The target is an antibiotic biosynthesis monooxygenase from Actinomycetes.

Target sequence: MTTPDPVGGPVTFLNIFEIPREDVATFRAGWRERIRLVEDAPGFRGAQLLEAVSDDERFQLVNVTQWDSREAQEAATRTPQLRASVAEARGDQRQRATPNPGFYRVAARVGPTS

Starting nanobody, numbered sequentially along the chain: QVQLVESGGGLVQSGDSLRLSCTASGRLFSRAYMGWYRQAPGKRRELVADIGRDGTAYYADSVKGRFTISRDNTKDTVYLQMNSLKPEDTAVYYCNALRIQRRQAYWGKGTQVTVSS

The predicted pose of the binder on its target:
């Protein structure tokens, strides 16, 4: 990480879901469809969907997307195609999931020496 | 508890106008895209129009120039003015509130619009 840019630099958008274990597979399928709508958006850097290793975890799914800026992520979500896709996804699933969205930046990193 | 209450549907003739309205709770209304979807028999539900917090409106190609969406923030109400109605506009119309960054959507129970030829 070079000099931090507190306003306009790269960000990670996380959405951390508390969701019933039985809903994970359906959510994962819907997530794959939604990512196709943003993966070519300006400023998209990549995406992961993390799923809990154990069904004991409070948070069963974590959406991770990386962007050139917060503005890029926000612009990508303003398309009517994504809005329609999110609205039409299984509505019952959304009411059973508790989302915790936010924007993050790497504050520190530790890794093996080369 | 989230409630979306639609009104204004009915039976009309081709060429007529209708105005739909939908009232939402104030916290949801002020934070969401408010919009209208419709579902005709045997078809998937489709986005007709929505309007963002900043007032920017979107319209499906099939309704551009005939339908107008607006929001009244003092009454927590979104309106769909539907002019020059055609038989193909016949559908159940659903109010929708969408918190896109949260991936949350809320739906009304729907109001029937029937356009006879």
């Amino acid at each position: 990480m070079t000099t931090p840019d507190p306003v306009g630099g790269p960000v990670t958008f996380l959405n951390i879901f508390e969701i019933p274990r039985e809903d994970v597979a359906t959510f994962r399928a819907g997530w794959r469809e939604r990512i196709r709508l943003v993966e070519d958006a300006p400023g998209f850097r990549g995406a992961q969907l993390l799923e809990a290793v154990s069904d004991d975890e409070r948070f069963q799914l974590v959406n991770v997307t990386q962007w050139d800026s917060r503005e890029a992520q926000e612009a990508a979500t303003r398309t009517p195609q994504l809005r329609a896709s999110v609205a039409e996804a299984r509505g019952d699933q959304r009411q059973r999931a508790t989302p915790n969205p936010g924007f993050y930046r790497v504050a520190a990193r530790v890794g093996p020496t080369s | 508890q989230v409630q979306l209450v639609e009104s204004g549907g009915g039976l009309v003739q081709s060429g007529d106008s209708l105005r739909l309205s939908c009232t939402a709770s104030g916290r949801l209304f002020s934070r969401a895209y408010m919009g209208w979807y419709r579902q005709a028999p045997g078809k998937r539900r489709e986005l007709v129009a929505d309007i963002g917090r900043d007032g920017t409106a979107y319209y499906a190609d099939s309704v551009k120039g005939r339908f107008t969406i607006s929001r009244d923030n003092t009454k927590d109400t979104v309106y769909l003015q539907m002019n020059s109605l055609k038989p193909e506009d016949t559908a159940v119309y659903y109010c929708n509130a969408l918190r896109i960054q949260r991936r949350q959507a809320y739906w009304g129970k729907g109001t029937q619009v029937t356009v006879s030829s």

Every structure and binding outcome here comes from prediction, not from measurement.

With N96I and A105W in place, the binder is predicted to bind far worse than its parent, the starting design. In the parent's CDR3, N96 grazes target A87 and A105 rests against it. The variant has no reliable pose. Tryptophan may be too bulky beside this helix, but the two mutations cannot be judged separately.

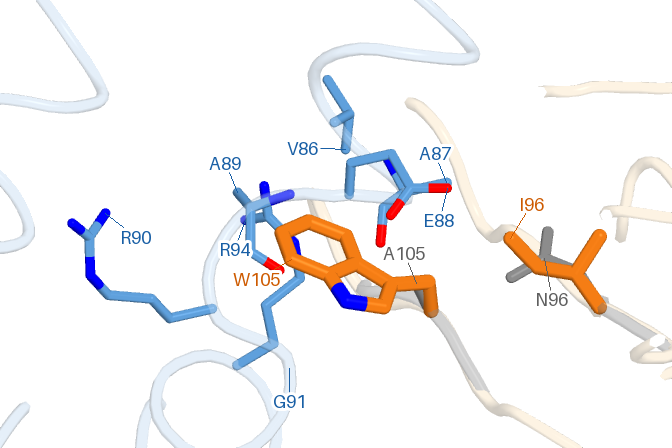
A105W and N96I are laid onto the parent's pose near target V86, A87 and R90, with old side chains gray, new ones orange and target residues blue. In every panel, a dashed line is a polar contact in that particular model; the discussion ignores those that don't recur across predictions.

Y58N with R102L probably leaves the binder binding less tightly, according to the model. In CDR2, Y58 lies against target P80, whereas asparagine only brushes target R83. In CDR3, leucine keeps R102's contact with target P101 but loses its packing and backbone hydrogen bond at target P99. Binder R103 and Q104 also lose contacts, suggesting a looser loop.

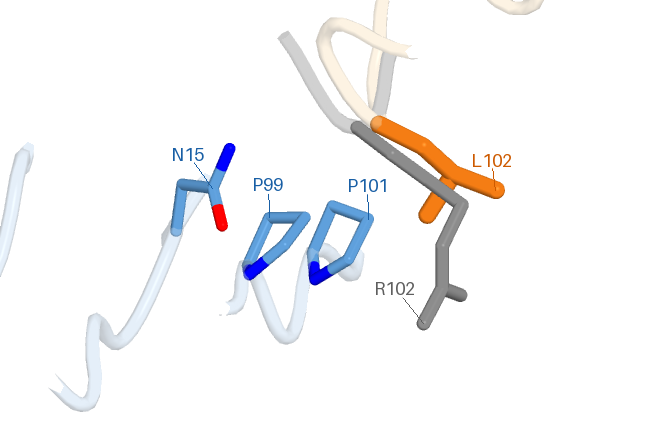
R102L is shown with target N15, P99 and P101.

Judged against the parent, D50E with A105T confers greatly diminished predicted binding. Binder D50, in CDR2, forms a salt bridge with target R83. Glutamate keeps the charge but is longer, while threonine adds a branch beside target A87. Either could spoil a close fit, though the variant docks too uncertainly to tell.

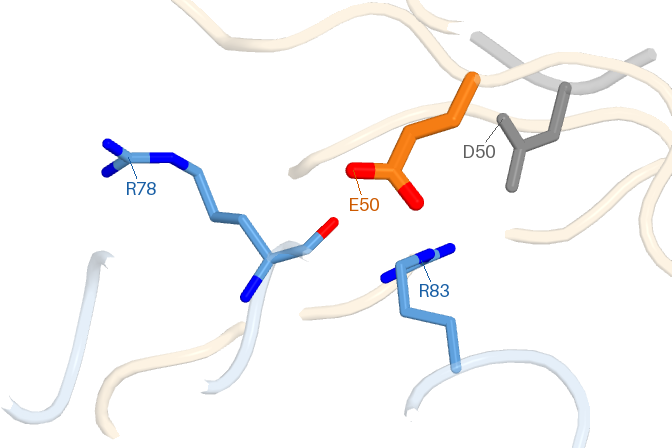
D50E is shown with target R78 and R83.

N96S with R102D is expected to be highly detrimental to binding. No dependable pose emerges. Aspartate reverses the charge of binder R102 and lacks its long reach toward target P99 and P101, a possible cost that cannot be separated from the serine's effect.

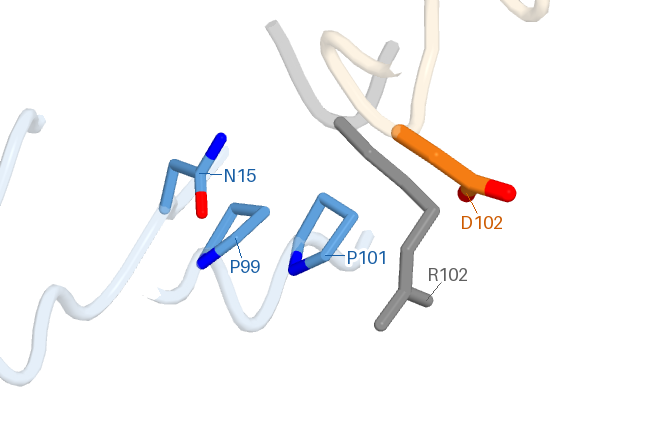
R102D is shown with target N15, P99 and P101.

The computed verdict on D50N with R103L is a probable large loss in affinity. Binder R103 touches target V86 but sits near the like charge of target R34. Leucine removes that repulsion, while asparagine removes the charge pairing binder D50 with target R83. With no credible pose, any benefit from leucine remains unseen.

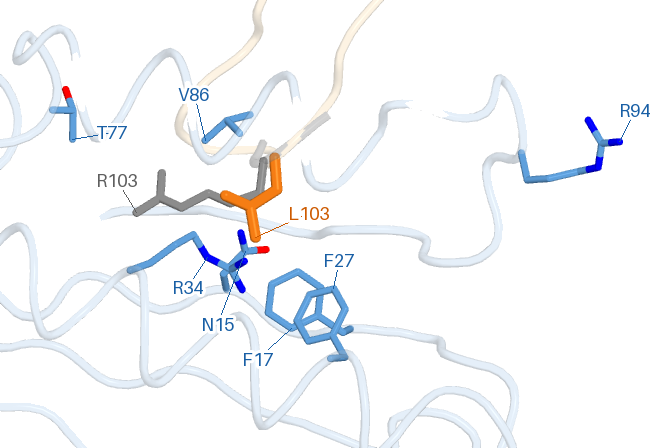
R103L is shown with target F17, F27, R34 and V86.

Checked in silico, R102S with A105P looks like a major downgrade. The model cannot place this variant with confidence. Serine gives up most of the side chain that meets target P99 and P101. Proline, replacing the alanine against target A87, restricts the backbone and may distort CDR3.

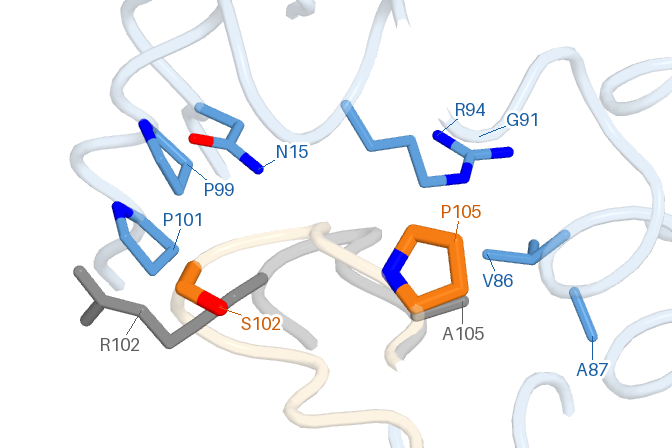
R102S and A105P are laid onto the parent's pose near target A87, P99 and P101.

With D50N and Y58D in place, the binder is predicted to bind far worse. These CDR2 mutations remove the charge facing target R83 and the ring covering target P80, and no convincing pose remains. Both D50N variants fare badly, which suggests that the salt bridge matters, although each carries a second mutation.

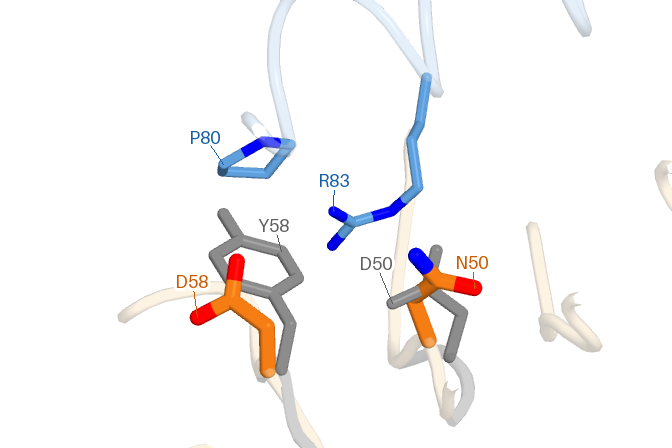
Y58D and D50N are laid onto the parent's pose beside target P80 and R83.

Q101N with R103F probably leaves the binder binding more tightly, by the prediction. Where binder R103 lay against target V86 and uncomfortably near R34, phenylalanine nestles among target F17, F27, R34, V86, A89 and R90, and its backbone hydrogen-bonds to R90. A neutral ring plausibly suits this largely hydrophobic pocket, removing the repulsion while filling the space.

Binder N101 keeps glutamine's hydrogen bonds to target N15 and Q73 and adds packing on target F13, so it may share the credit. Elsewhere, binder Y37 gains target A84 and binder A105 gains target R90, while binder R102 lets go of target P99. This variant becomes the parent.

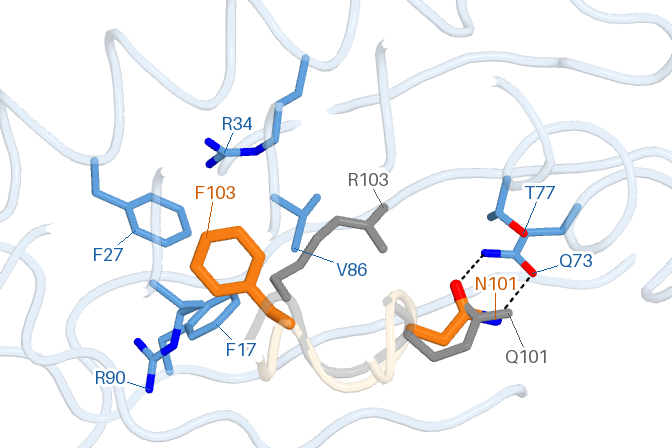
R103F and Q101N are shown with target F17, F27, R34, Q73, V86 and R90.

Judged against this new parent, Y58F with I100R confers much weaker predicted binding. Binder I100, in CDR3, fits against target T77, L82, R83 and V86, whereas the variant finds no reliable pose. Forcing a long, charged side chain into that mostly nonpolar contact seems costlier than losing the hydroxyl from the ring over target P80, but neither change is isolated.

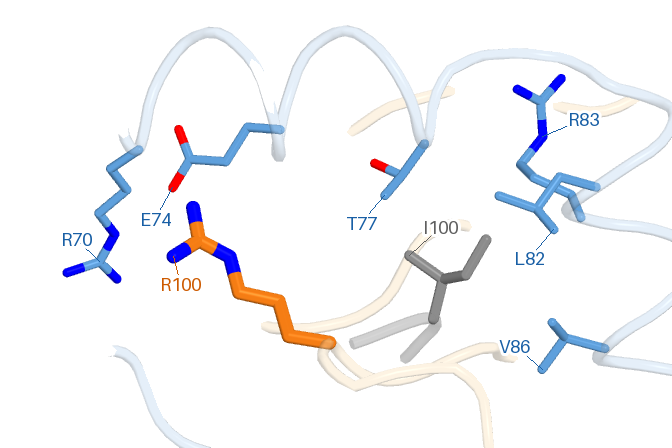
I100R is laid onto the parent's pose among target T77, L82, R83 and V86.

Y33F with F103R is expected to be strongly detrimental to binding. Binder Y33, in CDR1, lies against target R83 and loses only its hydroxyl. F103R removes the ring from the pocket and restores the charge that sat near target R34. The reversal is the likelier cause, though no trustworthy pose confirms it.

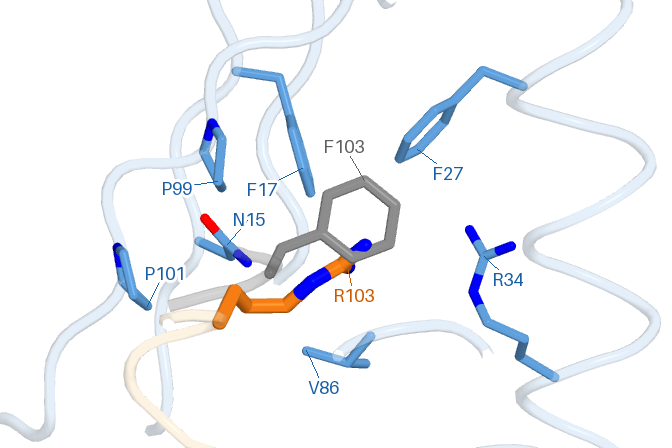
F103R is shown with target F17, F27, R34 and V86.

The model's reading of N101Y with F103Y is a probable steep loss in affinity. Binder Y101 meets target E74, abandoning asparagine's contacts with target F13, N15 and Q73. Binder Y103 keeps the backbone bond to target R90 but lies against target V86 and P99, away from F17 and F27. A bulky residue at position 101 may pull its neighbor out of the pocket.

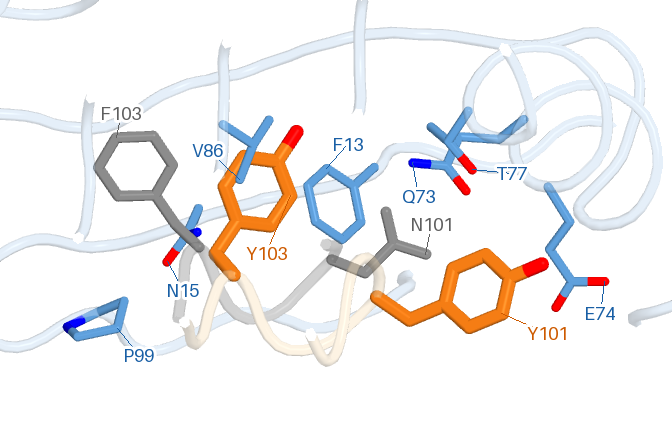
F103Y and N101Y are shown with target F13, N15, Q73, E74, V86 and P99.

Checked in silico, A32S with Q104E looks like an upgrade. Binder position 32, in CDR1, has no lasting target contact as alanine or serine, and binder E104 rests on target P99 just as glutamine did. A negative charge might complement the arginine-rich site, but the contacts do not explain the gain. Both mutations pass into the new parent.

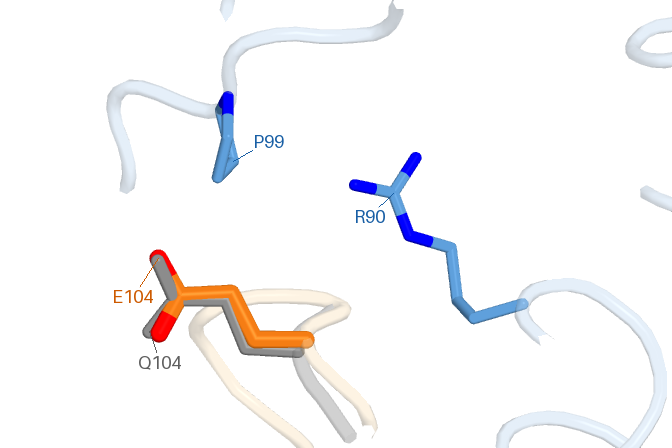
Q104E is shown with target R90 and P99.

With Y33R and Y106H in place, the binder is predicted to bind about the same. Binder R33 still lies against target R83, despite their like charges. In CDR3, histidine loses tyrosine's faint touch on target Q93, and binder E104 slips off target P99. These changes appear tolerable together, but the parent is retained.

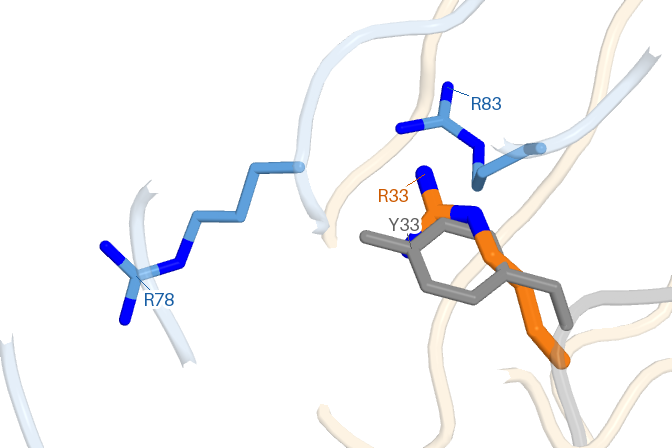
Y33R is shown with target R78 and R83.

G52A with F103Y probably leaves the binder binding just as tightly in the model, so the parent stays. Binder position 52, in CDR2, makes no steady contact either way. This time Y103 occupies the pocket, losing target A89 but adding a hydrogen bond to target R34. Tyrosine can therefore fit here, which points to N101Y as the main problem in the earlier pairing.

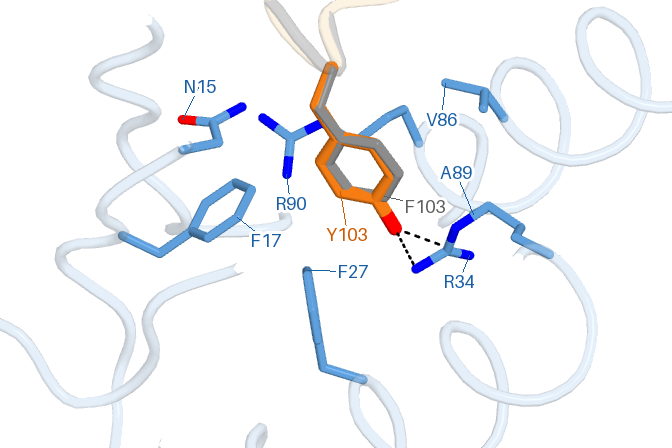
F103Y is shown with target F17, F27, R34, V86, A89 and R90.

Judged against the parent, Y33E with E104V confers sharply diminished predicted binding. Binder E33 still touches target R83, though without a salt bridge, and binder V104 still touches target P99. The visible losses lie in the framework, where binder Y37 leaves target A84 and binder R45 loses its packing and salt bridge with target E88. The binder may have shifted, but the local contacts do not show why.

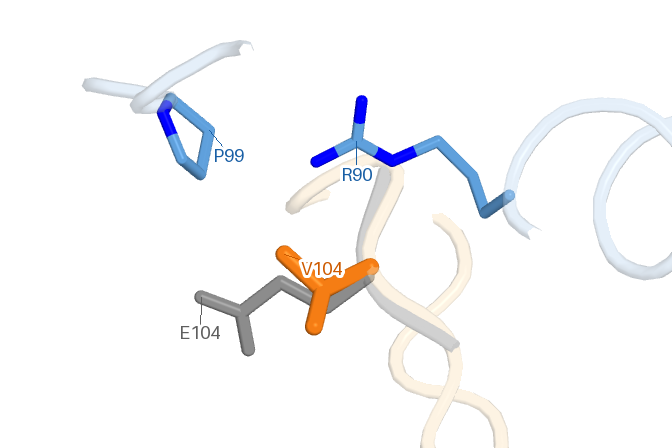
E104V is shown with target R90 and P99.

Y33L with L98S is expected to be detrimental to binding. Leucine at binder position 33 preserves the contact with target R83. In CDR3, however, L98 spans target R83, V86 and A87, while serine merely skims A87, and binder I100 loses target L82. Thinner hydrophobic cover on this helix is the likely cost.

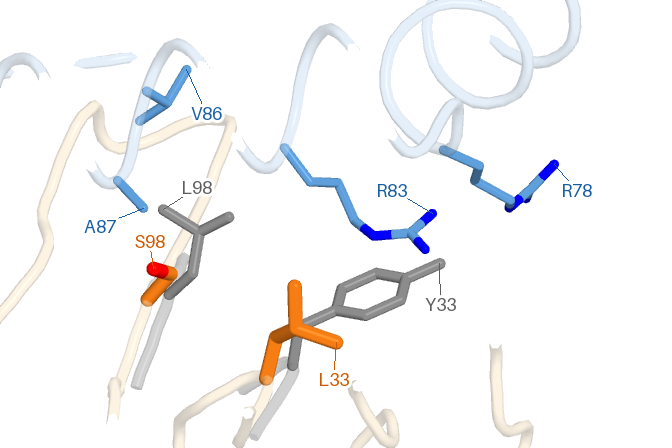
L98S and Y33L are shown with target R83, V86 and A87.

The prediction for R102N with F103L is a probable large drop in affinity. Binder N102 keeps target P101 and adds P99. Binder L103 still reaches target F17, F27, R34 and V86, but loses A89 and R90, including the backbone hydrogen bond, and binder A105 also loses target R90. Leucine seems a poorer fit than a ring, although the loss of arginine may contribute.

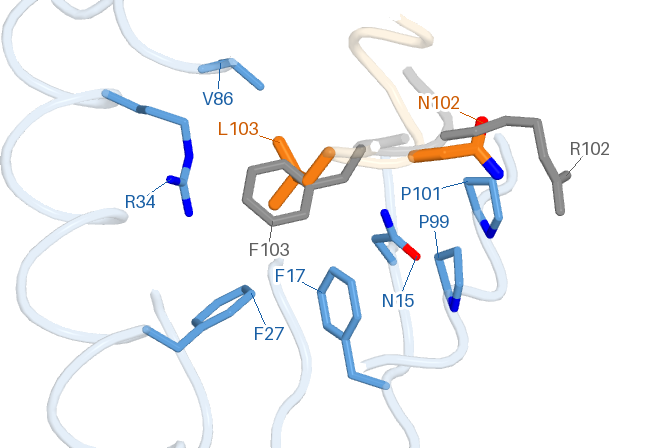
F103L and R102N are shown with target F17, F27, R34, V86, P99 and P101.

The best design carries A32S, Q101N, R103F and Q104E. It is predicted to bind far better than the starting nanobody, with moderate confidence in the modelled interface.

Final sequence: QVQLVESGGGLVQSGDSLRLSCTASGRLFSRSYMGWYRQAPGKRRELVADIGRDGTAYYADSVKGRFTISRDNTKDTVYLQMNSLKPEDTAVYYCNALRINRFEAYWGKGTQVTVSS

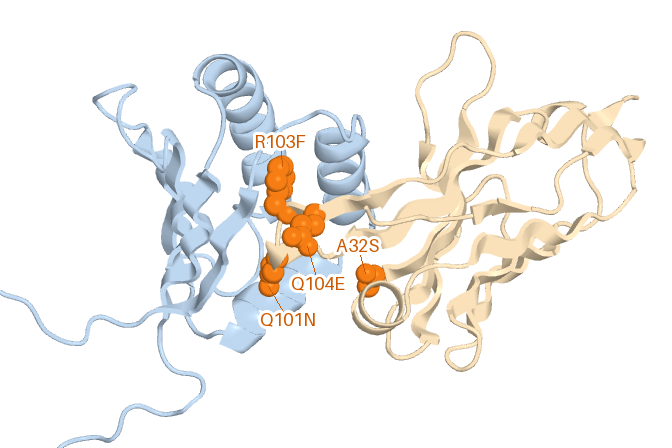
The final complex is shown with the target pale blue, the binder pale orange and the side chains that differ from the start as orange spheres.

The predictions favor a binder whose CDR3 places an aromatic side chain, phenylalanine or tyrosine, at position 103, in the pocket lined by target F17, F27, R34 and V86. Hydrophobic residues at binder positions 98 and 100 cover the helical surface around target L82, R83, V86 and A87. A compact amide at binder position 101 meets target F13 and Q73, and binder R102 lies against target P101. The favored design also has E104 and S32, though their separate roles are unresolved.

Around this core, the predictions favor keeping binder D50 paired with target R83, R45 paired with target E88, Y58 over target P80, and A105 and W107 against target A87. Binder position 33 appears to tolerate some change. Because every variant carries paired mutations, the cautions are inferences: avoid arginine at binder positions 100 and 103, leucine in place of the ring at 103, a bulky ring at 101, a small polar residue at 98, larger or more rigid residues at 105, and changes to the aspartate at 50.